# Side-chain swaps in an antibody against a gamma-glutamylcyclotransferase family protein

One helical tyrosine stood out on this target, a gamma-glutamylcyclotransferase family protein from Eubacteriales: the starting antibody Fv both packed against it and hydrogen-bonded to it. No experiment underlies the structures or binding outcomes described here; all are predictions.

Target sequence: MKLYIAYGSNLNVEQMKHRCPTAKLVGTGTLENCILDFRCMSSLAFATIHSKVGHYVPVAYWEIDRTAEYTLDVYEGYPRLYDKQLLPITKDGKTQKAIIYVMNELATPGLPSRSYVQTIYKGYLDLGLNVKDLEKICENCGFSLRDML

Starting design: VH: DVQLQESGPSLVKPSQTLSLTCSVTGDSGFIGLISWIRKFPGNRLEYMGYVTDKGFVNYNPSLKSRISITRDTSKNQYYLDLNSVTTEDTATYYCANFFTGYWGQGTLVTVSA VL: DIVLTQSPATLSVTPGNSVSLSCRASQSVDPFLHWYQQKSHESPRLLIKFVSTLQSGIPSRFSGSGSGTDFTLSINSVETEDFGMYFCQQLGSGQFTFGGGTKLEIK

In silico complex, binder last:
């Protein structure tokens, strides 16, 4: 079993249950010194993160097995669209490494689809994450969360 | 529940382009990936390719020169184009997600002069 | 290319008896193998995913096993509704290929 960090549409519990039925939600938290934006390689933009001191990104932690990781690799277009990294995190007083998908550095800012944003928003509601954080992310990317709902 | 349904012409002439649509209804936020499969007379199944909601595509190499799989996320529709068809392309065409197990009902396409 | 060879091509069985269907891969695909049922005029129905995980809504008389290149679908106490085609599918390569199928028919 491995730990996986979700910050985009895989915050949506129903989506994760369909994509990775063996995955178990083990908690939520924040990635410190990161900022989230929306970037694309072709037409539509999708969520990714960058280093940014003093900022944070709300996240969920999933426990995944080998078949769930394979399925995520397919959905994320790894390695072409997203790269897969190991990020050290501290959980319950212990440091461990977690899988995170981060978009290719060649990706440029772009506008996400309405349905993608709505999926992320539902994930915030499902997990009790602060919707004001998502509102700020959208504003920083040049669009209003409310216009997407 | 999620429902998938194929639509398009049932008859296509040789050398034309076969174009099919897979419409996803219900809880469409979970489908995320659509594959195209065909069943030939004689019950042989052939994987054709897939596209994800993020736009990543994979094609069967035997079809790569003739196939295009695309999507329109605003309509929850996924498209198959197969160029330069011959009578050997006569089959029942399905769209599906192999990870969730959702399949469309299938549509028979006959390629005939 | 990974080739999946299903055997036997046809299996005749009396309802109530148990059967095993074989799928052999030309290379290891473990655990990335699915089993489907397809009845006449219907779409394929996913039975077993990743070798041995029973799909939701599928009767427990269906089970899957195997490792490496050799995989088995077992049906304990075949019912009349189980007759039809059965396919294996590998997902262990970039190509999601299917086997040639086994026809399960009434004896």
């Amino acid at each position: 079993m491995k730990l996986y960090i979700a910050y985009g549409s895989n915050l949506n519990v129903e989506q994760m249950k369909h994509r990775c039925p063996t995955a178990k939600l083990v908690g939520t938290g924040t990635l410190e010194n990161c900022i989230l934006d929306f970037r694309c390689m072709s037409s539509l933009a999708f969520a990714t993160i960058h280093s940014k001191v003093g900022h944070y990104v709300p996240v969920a932690y999933w426990e995944i097995d080998r078949t769930a990781e394979y399925t995520l690799d397919v959905y994320e277009g790894y390695p072409r669209l997203y790269d897969k990294q190991l990020l050290p995190i501290t959980k319950d007083g212990k440091t461990q490494k977690a899988i995170i998908y981060v978009m290719n550095e060649l990706a440029t800012p772009g506008l996400p689809s309405r349905s993608y944003v709505q999926t992320i928003y539902k994930g915030y509601l499902d997990l009790g994450l602060n919707v004001k954080d998502l509102e700020k992310i959208c504003e920083n990317c040049g669009f209003s969360l409310r216009d997407m709902l | 529940d999620v429902q998938l349904q194929e639509s398009g012409p049932s008859l296509v002439k040789p050398s034309q382009t076969l174009s099919l649509t897979c419409s996803v209804t219900g809880d469409s936020g979970f489908i995320g990936l659509i594959s195209w499969i065909r069943k030939f007379p004689g019950n042989r199944l052939e994987y054709m390719g897939y596209v994800t909601d993020k736009g990543f595509v994979n094609y069967n190499p035997s079809l790569k020169s003739r196939i295009s799989i695309t999507r329109d996320t605003s309509k929850n529709q996924y498209y198959l184009d197969l160029n330069s068809v011959t009578t050997e392309d006569t089959a029942t065409y399905y769209c599906a997600n192999f990870f969730t197990g959702y399949w469309g009902q299938g549509t028979l396409v006959t390629v005939s002069a | 290319d990974i080739v999946l060879t299903q055997s036997p091509a046809t299996l005749s069985v009396t309802p109530g008896n148990s059967v095993s269907l074989s799928c052999r891969a030309s290379q290891s695909v473990d655990p990335f193998l699915h089993w489907y049922q397809q009845k006449s005029h219907e779409s394929p129905r996913l039975l077993i995913k990743f070798v041995s995980t029973l799909q939701s809504g599928i009767p427990s008389r269906f089970s899957g096993s195997g490792s490496g290149t050799d995989f088995t679908l077992s049906i304990n106490s075949v019912e009349t509704e189980d007759f039809g085609m059965y396919f294996c599918q590998q997902l262990g390569s970039g190509q999601f290929t299917f086997g040639g199928g086994t026809k399960l028919e009434i004896k």

Numbering runs sequentially along each chain. Antibody residues are marked VH or VL, and unmarked residues belong to the target.

That tyrosine, Tyr75, formed a largely nonpolar patch with Tyr70 and Val74, met by CDR-H3 and its neighbours. CDR-H1 lay against Glu14, Gln15 and His18, while CDR-H2 reached Phe46, Glu76 and Tyr82. Each candidate was built on, and compared with, the best design so far, called the parent.

## VH F56Y

VH F56Y was predicted to stabilize binding and became the parent. Both rings at this CDR-H2 position rested on Gly77 and Arg80. A hydroxyl may suit the polar surroundings of an arginine, but no new contact explained the gain.

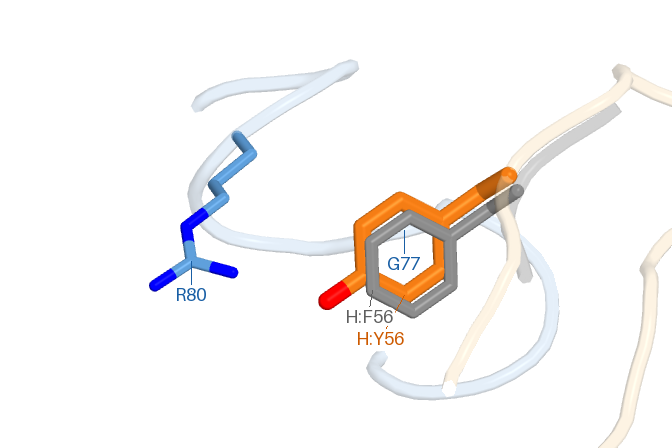
VH F56Y beside Gly77 and Arg80, with the old side chain gray, the new one orange and target residues blue. Throughout, dashed lines are the polar contacts of just the one model drawn; some don't hold up in repeat predictions, and the text doesn't count them.

## VH G29I/F99L

VH G29I/F99L was judged likely to benefit binding, and both swaps were carried forward. In CDR-H1, VH Ile29 packed against Gln15, which glycine had only grazed. In CDR-H3, VH Phe99 had covered Tyr70, Thr71 and Val74, whereas leucine settled on Val74 and Tyr75.

VL Phe50 picked up Tyr70, although VH Phe30 left Gln15 and backbone hydrogen bonds to Tyr75 and Arg66 disappeared. Better nonpolar fit may have outweighed those losses, but neither swap can be credited alone.

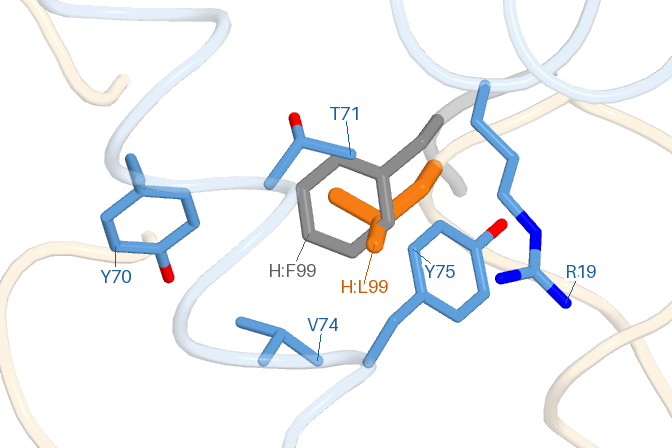
VH F99L with Arg19, Tyr70, Thr71, Val74 and Tyr75.

## VL F96Y

The candidate bearing VL F96Y was modelled to bind about as tightly as the parent, which was retained. This CDR-L3 ring skimmed Tyr70 before the swap, and Tyr70 and Val74 afterwards. It probably sat too near the edge for a hydroxyl to matter.

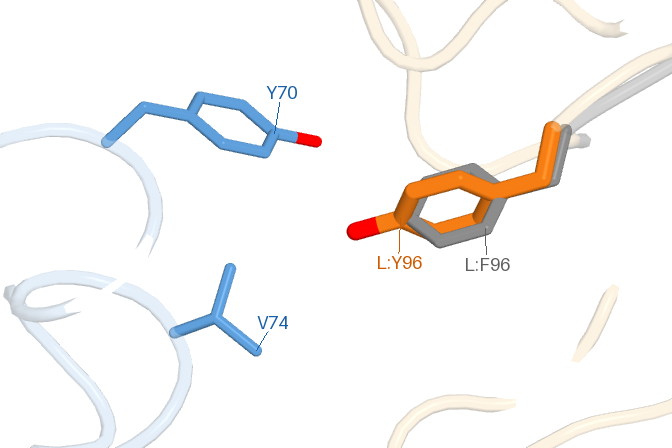
VL F96Y near Tyr70 and Val74.

## VH L99Y

VH L99Y was predicted to reduce affinity sharply and was dropped. The tyrosine lay on Tyr70 and Thr71, giving up leucine's hold on Val74 and Tyr75. New contacts from VH Thr100 to His18 and VL Asp30 to Arg66 did not compensate. Since phenylalanine had been accommodated here, the hydroxyl's extra length and polarity may have mattered as well as ring size.

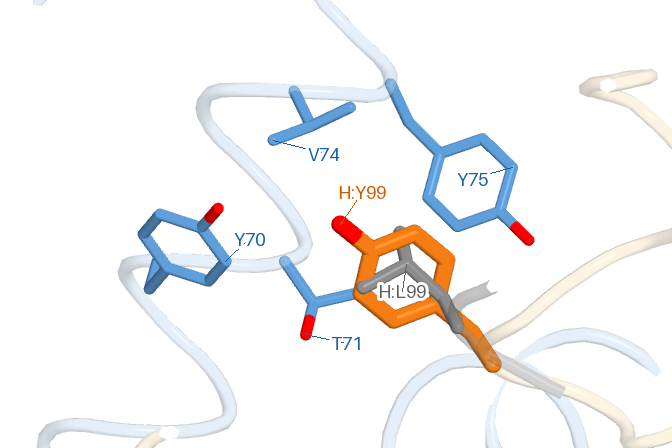
VH L99Y among Tyr70, Thr71, Val74 and Tyr75.

## VH F30G/K54H

VH F30G/K54H was expected to make the antibody a weaker binder and was not kept. Removing the VH Phe30 ring replaced packing on Glu14 and His18 with glancing contacts. VH His54 stayed against Phe46 and Tyr82 and hydrogen-bonded to the Tyr75 backbone, but lacked lysine's salt bridge to Glu76. Histidine is mostly uncharged at neutral pH, so it is a poor electrostatic substitute. Either swap could have caused the decline.

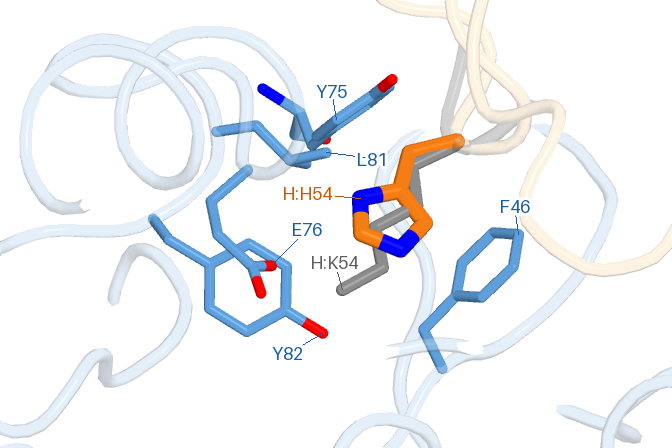
VH K54H with Phe46, Tyr75, Glu76, Leu81 and Tyr82.

## VH G32E

For VH G32E, the computed verdict was destabilizing for binding, so the parent stood. Where glycine had hardly reached Arg19 and Tyr75, the CDR-H1 glutamate packed on both and formed a salt bridge with Arg19. However, VH Leu33 lost Tyr75. That loss, or the cost of stripping water from a carboxylate, may have exceeded the value of the ion pair.

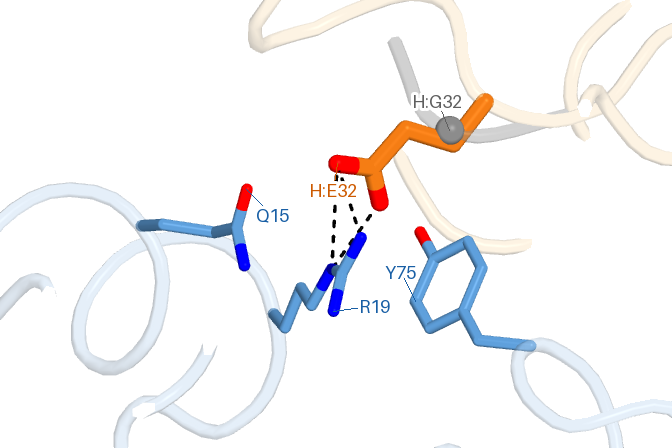
VH G32E beside Gln15, Arg19 and Tyr75.

## VH I31W

VH I31W was predicted to be detrimental to binding and was set aside. Isoleucine had brushed Tyr75, and tryptophan merely brushed Arg19. These contacts did not explain the result, though the bulky indole might have strained CDR-H1.

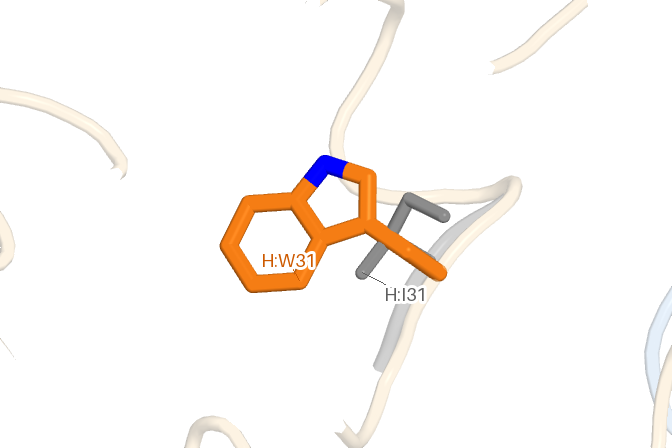
VH I31W, with no target residue close enough to be drawn.

## VH D27E/Y50N

The candidate bearing VH D27E/Y50N was computed to engage the target far less tightly than the parent and was discarded. Previously, VH Asp27 in CDR-H1 had sat near the similarly charged Glu14, and VH Tyr50 in CDR-H2 had covered Val74. The new complex could not be placed reliably. A longer acid might have increased repulsion, or asparagine might have sacrificed nonpolar packing, but both ideas remained conjecture.

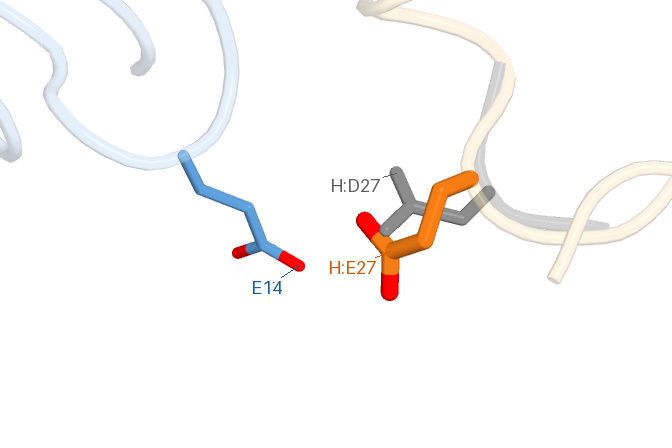
VH D27E near Glu14.

## VH D53N/K54Y

VH D53N/K54Y was predicted to lower affinity greatly, leaving the parent in place. In the parent's CDR-H2, VH Asp53 had paired with Arg19 and VH Lys54 with Glu76. The swaps removed both charges, a plausible cause, although no trustworthy bound arrangement emerged to show the new contacts.

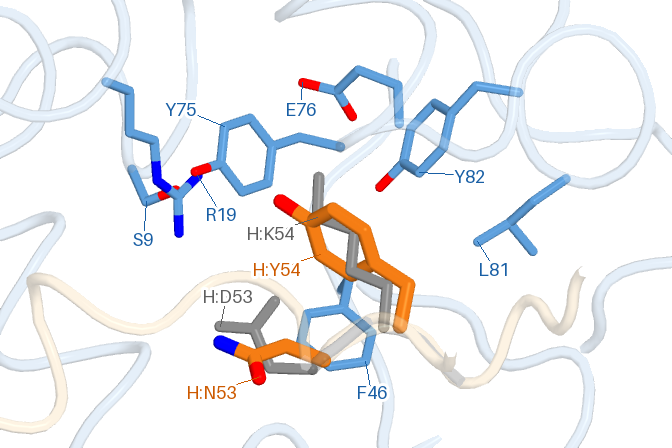
VH D53N/K54Y with Arg19, Phe46, Glu76 and Tyr82 among the surrounding residues.

## VH D53M

VH D53M was expected to leave binding about equally strong and was not adopted. Methionine gave up the Arg19 salt bridge and only grazed Phe46, while VH Ile29 gained Glu14 and VH Thr100 gained His18. Either that packing offset the loss, or aspartate's bridge had been worth little.

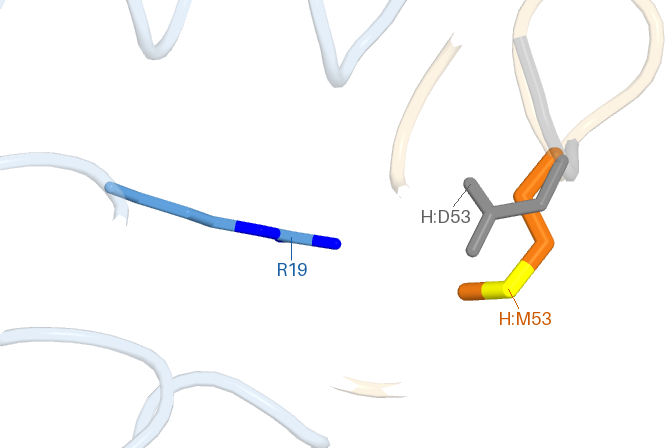
VH D53M beside Arg19.

## VH D53E

The predicted verdict on VH D53E was stabilizing for binding, and this candidate became the parent. Glutamate kept the Arg19 salt bridge. VH Ile29 again gained Glu14 and VH Thr100 gained His18, while VH Asp27 no longer crowded Glu14. The extra methylene may have let the loops settle as they had with methionine, without surrendering the ion pair.

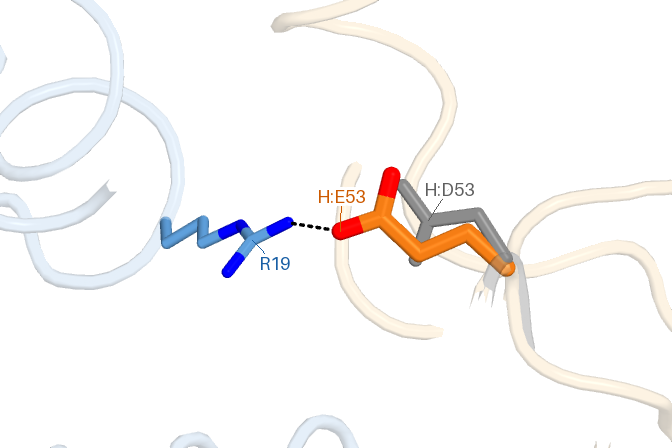
VH D53E beside Arg19.

## VL P31Q

VL P31Q was judged likely to be neutral for binding, so proline stayed. Packing at this CDR-L1 position moved from Arg66 to Thr67. VL Asp30 formed a salt bridge with Arg66, but VH Asp27 again approached Glu14, and these changes may have cancelled.

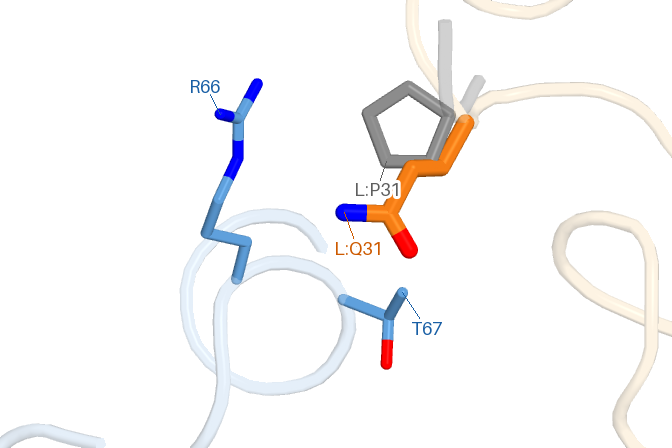
VL P31Q with Arg66 and Thr67.

## VH L99Q

The candidate bearing VH L99Q was modelled to bind far less tightly and was rejected. Leucine's packing on Val74 and Tyr75 gave way to faint contact with His18, Thr71 and Tyr75. VH Ile29 also lost Glu14 and Gln15, and VH Tyr102 lost His18. Glutamine is close to leucine in size, so its polar amide was probably the mismatch on this nonpolar patch.

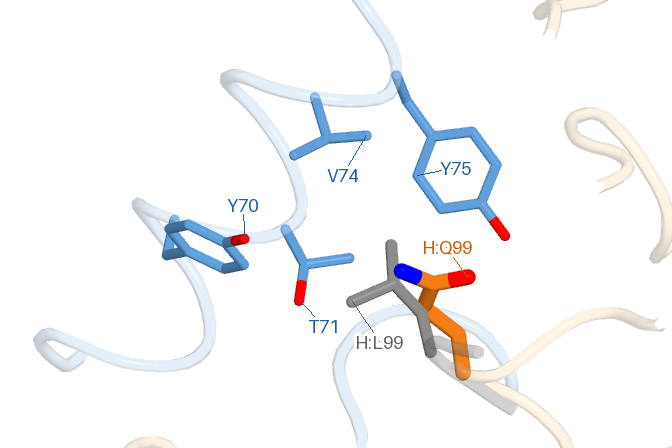
VH L99Q among Tyr70, Thr71, Val74 and Tyr75.

## VH F30G/I31F

VH F30G/I31F was predicted to preserve affinity, and the parent was retained. VH Phe30's packing on Glu14 and His18 vanished, and CDR-H3 also released His18. In exchange, backbone hydrogen bonds linked VH Gly30 to Arg19 and Tyr75, and VH Ile29 to His18. VH Phe31 made another to Tyr75, where isoleucine had held no steady contact. Glycine's flexibility may have allowed CDR-H1 to trade packing for hydrogen bonding.

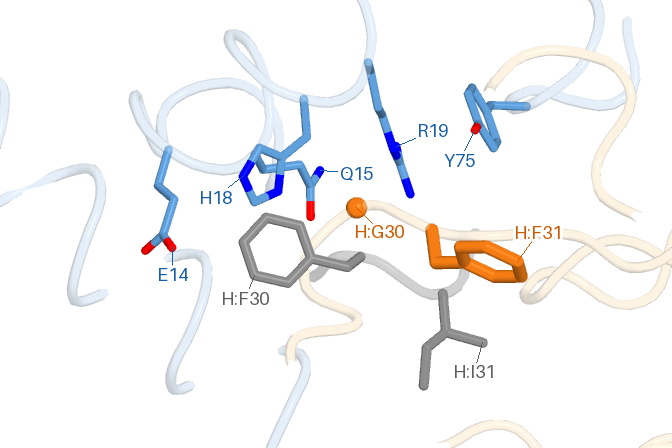
VH F30G/I31F with Glu14, Gln15, His18, Arg19 and Tyr75.

## VH K54V

VH K54V was expected to make the antibody a much weaker binder and was dropped. Valine packed against Phe46, Glu76, Leu81 and Tyr82, but could supply neither lysine's salt bridge to Glu76 nor its hydrogen bond to Tyr82. This lone swap suggested that the charged tip mattered, consistent with the paired swaps that had put histidine or tyrosine here.

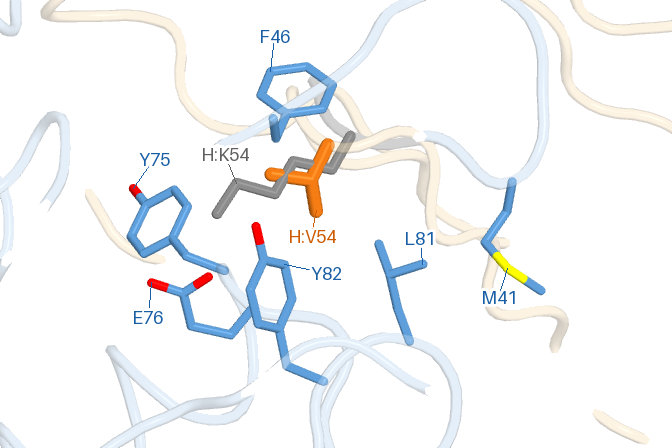
VH K54V with Met41, Phe46, Tyr75, Glu76, Leu81 and Tyr82.

## VL F50T

For VL F50T, the computed verdict was strongly destabilizing for binding, and phenylalanine stayed. The CDR-L2 ring had spanned Thr67 and Tyr70, whereas threonine reached only Thr67. VH Thr100 also lost His18, and VH Asp27 drew near Glu14. Aromatic packing on Tyr70 may have helped to seat the whole antibody.

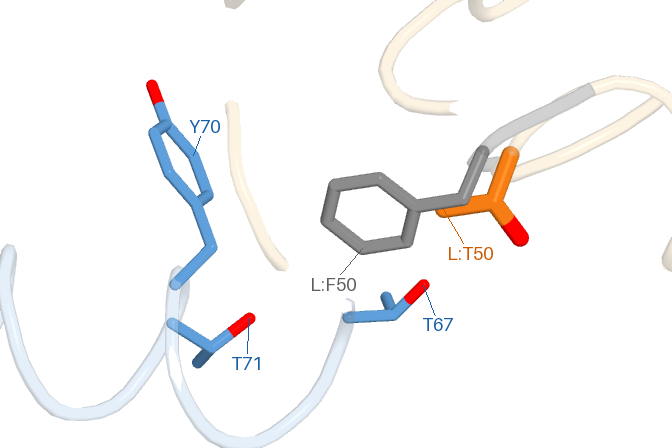
VL F50T beside Thr67, Tyr70 and Thr71.

## The final design

The best design carried VH G29I/D53E/F56Y/F99L, with VL unchanged. It was predicted to bind far better than the start, and its interface was modelled with confidence.

Final design: VH: DVQLQESGPSLVKPSQTLSLTCSVTGDSIFIGLISWIRKFPGNRLEYMGYVTEKGYVNYNPSLKSRISITRDTSKNQYYLDLNSVTTEDTATYYCANFLTGYWGQGTLVTVSA VL: DIVLTQSPATLSVTPGNSVSLSCRASQSVDPFLHWYQQKSHESPRLLIKFVSTLQSGIPSRFSGSGSGTDFTLSINSVETEDFGMYFCQQLGSGQFTFGGGTKLEIK

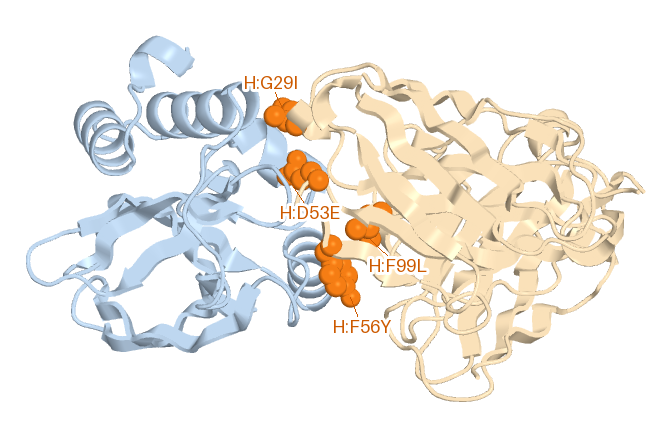
The final complex, with the target pale blue, the antibody pale orange and the side chains that differ from the start as orange spheres.

## What this target wants

The predictions favored nonpolar cover for the helix bearing Tyr75: leucine at VH 99 against Val74 and Tyr75, and an aromatic ring at VL 50 against Thr67 and Tyr70. VH Leu33, VH Tyr50 and VH Asn97 also met this patch, though none was tested alone.

In CDR-H2, they favored lysine at VH 54 for Glu76 and Tyr82, glutamate at VH 53 for Arg19, and tyrosine at VH 56 beside Arg80. Isoleucine at VH 29 added packing near Gln15, although its benefit was never isolated. VL 31 and VL 96 each tolerated the one swap tried.

The predictions argued against tyrosine or glutamine at VH 99, an uncharged residue at VH 54, a small polar one at VL 50, tryptophan at VH 31 and glutamate at VH 32, even though that glutamate made a new salt bridge.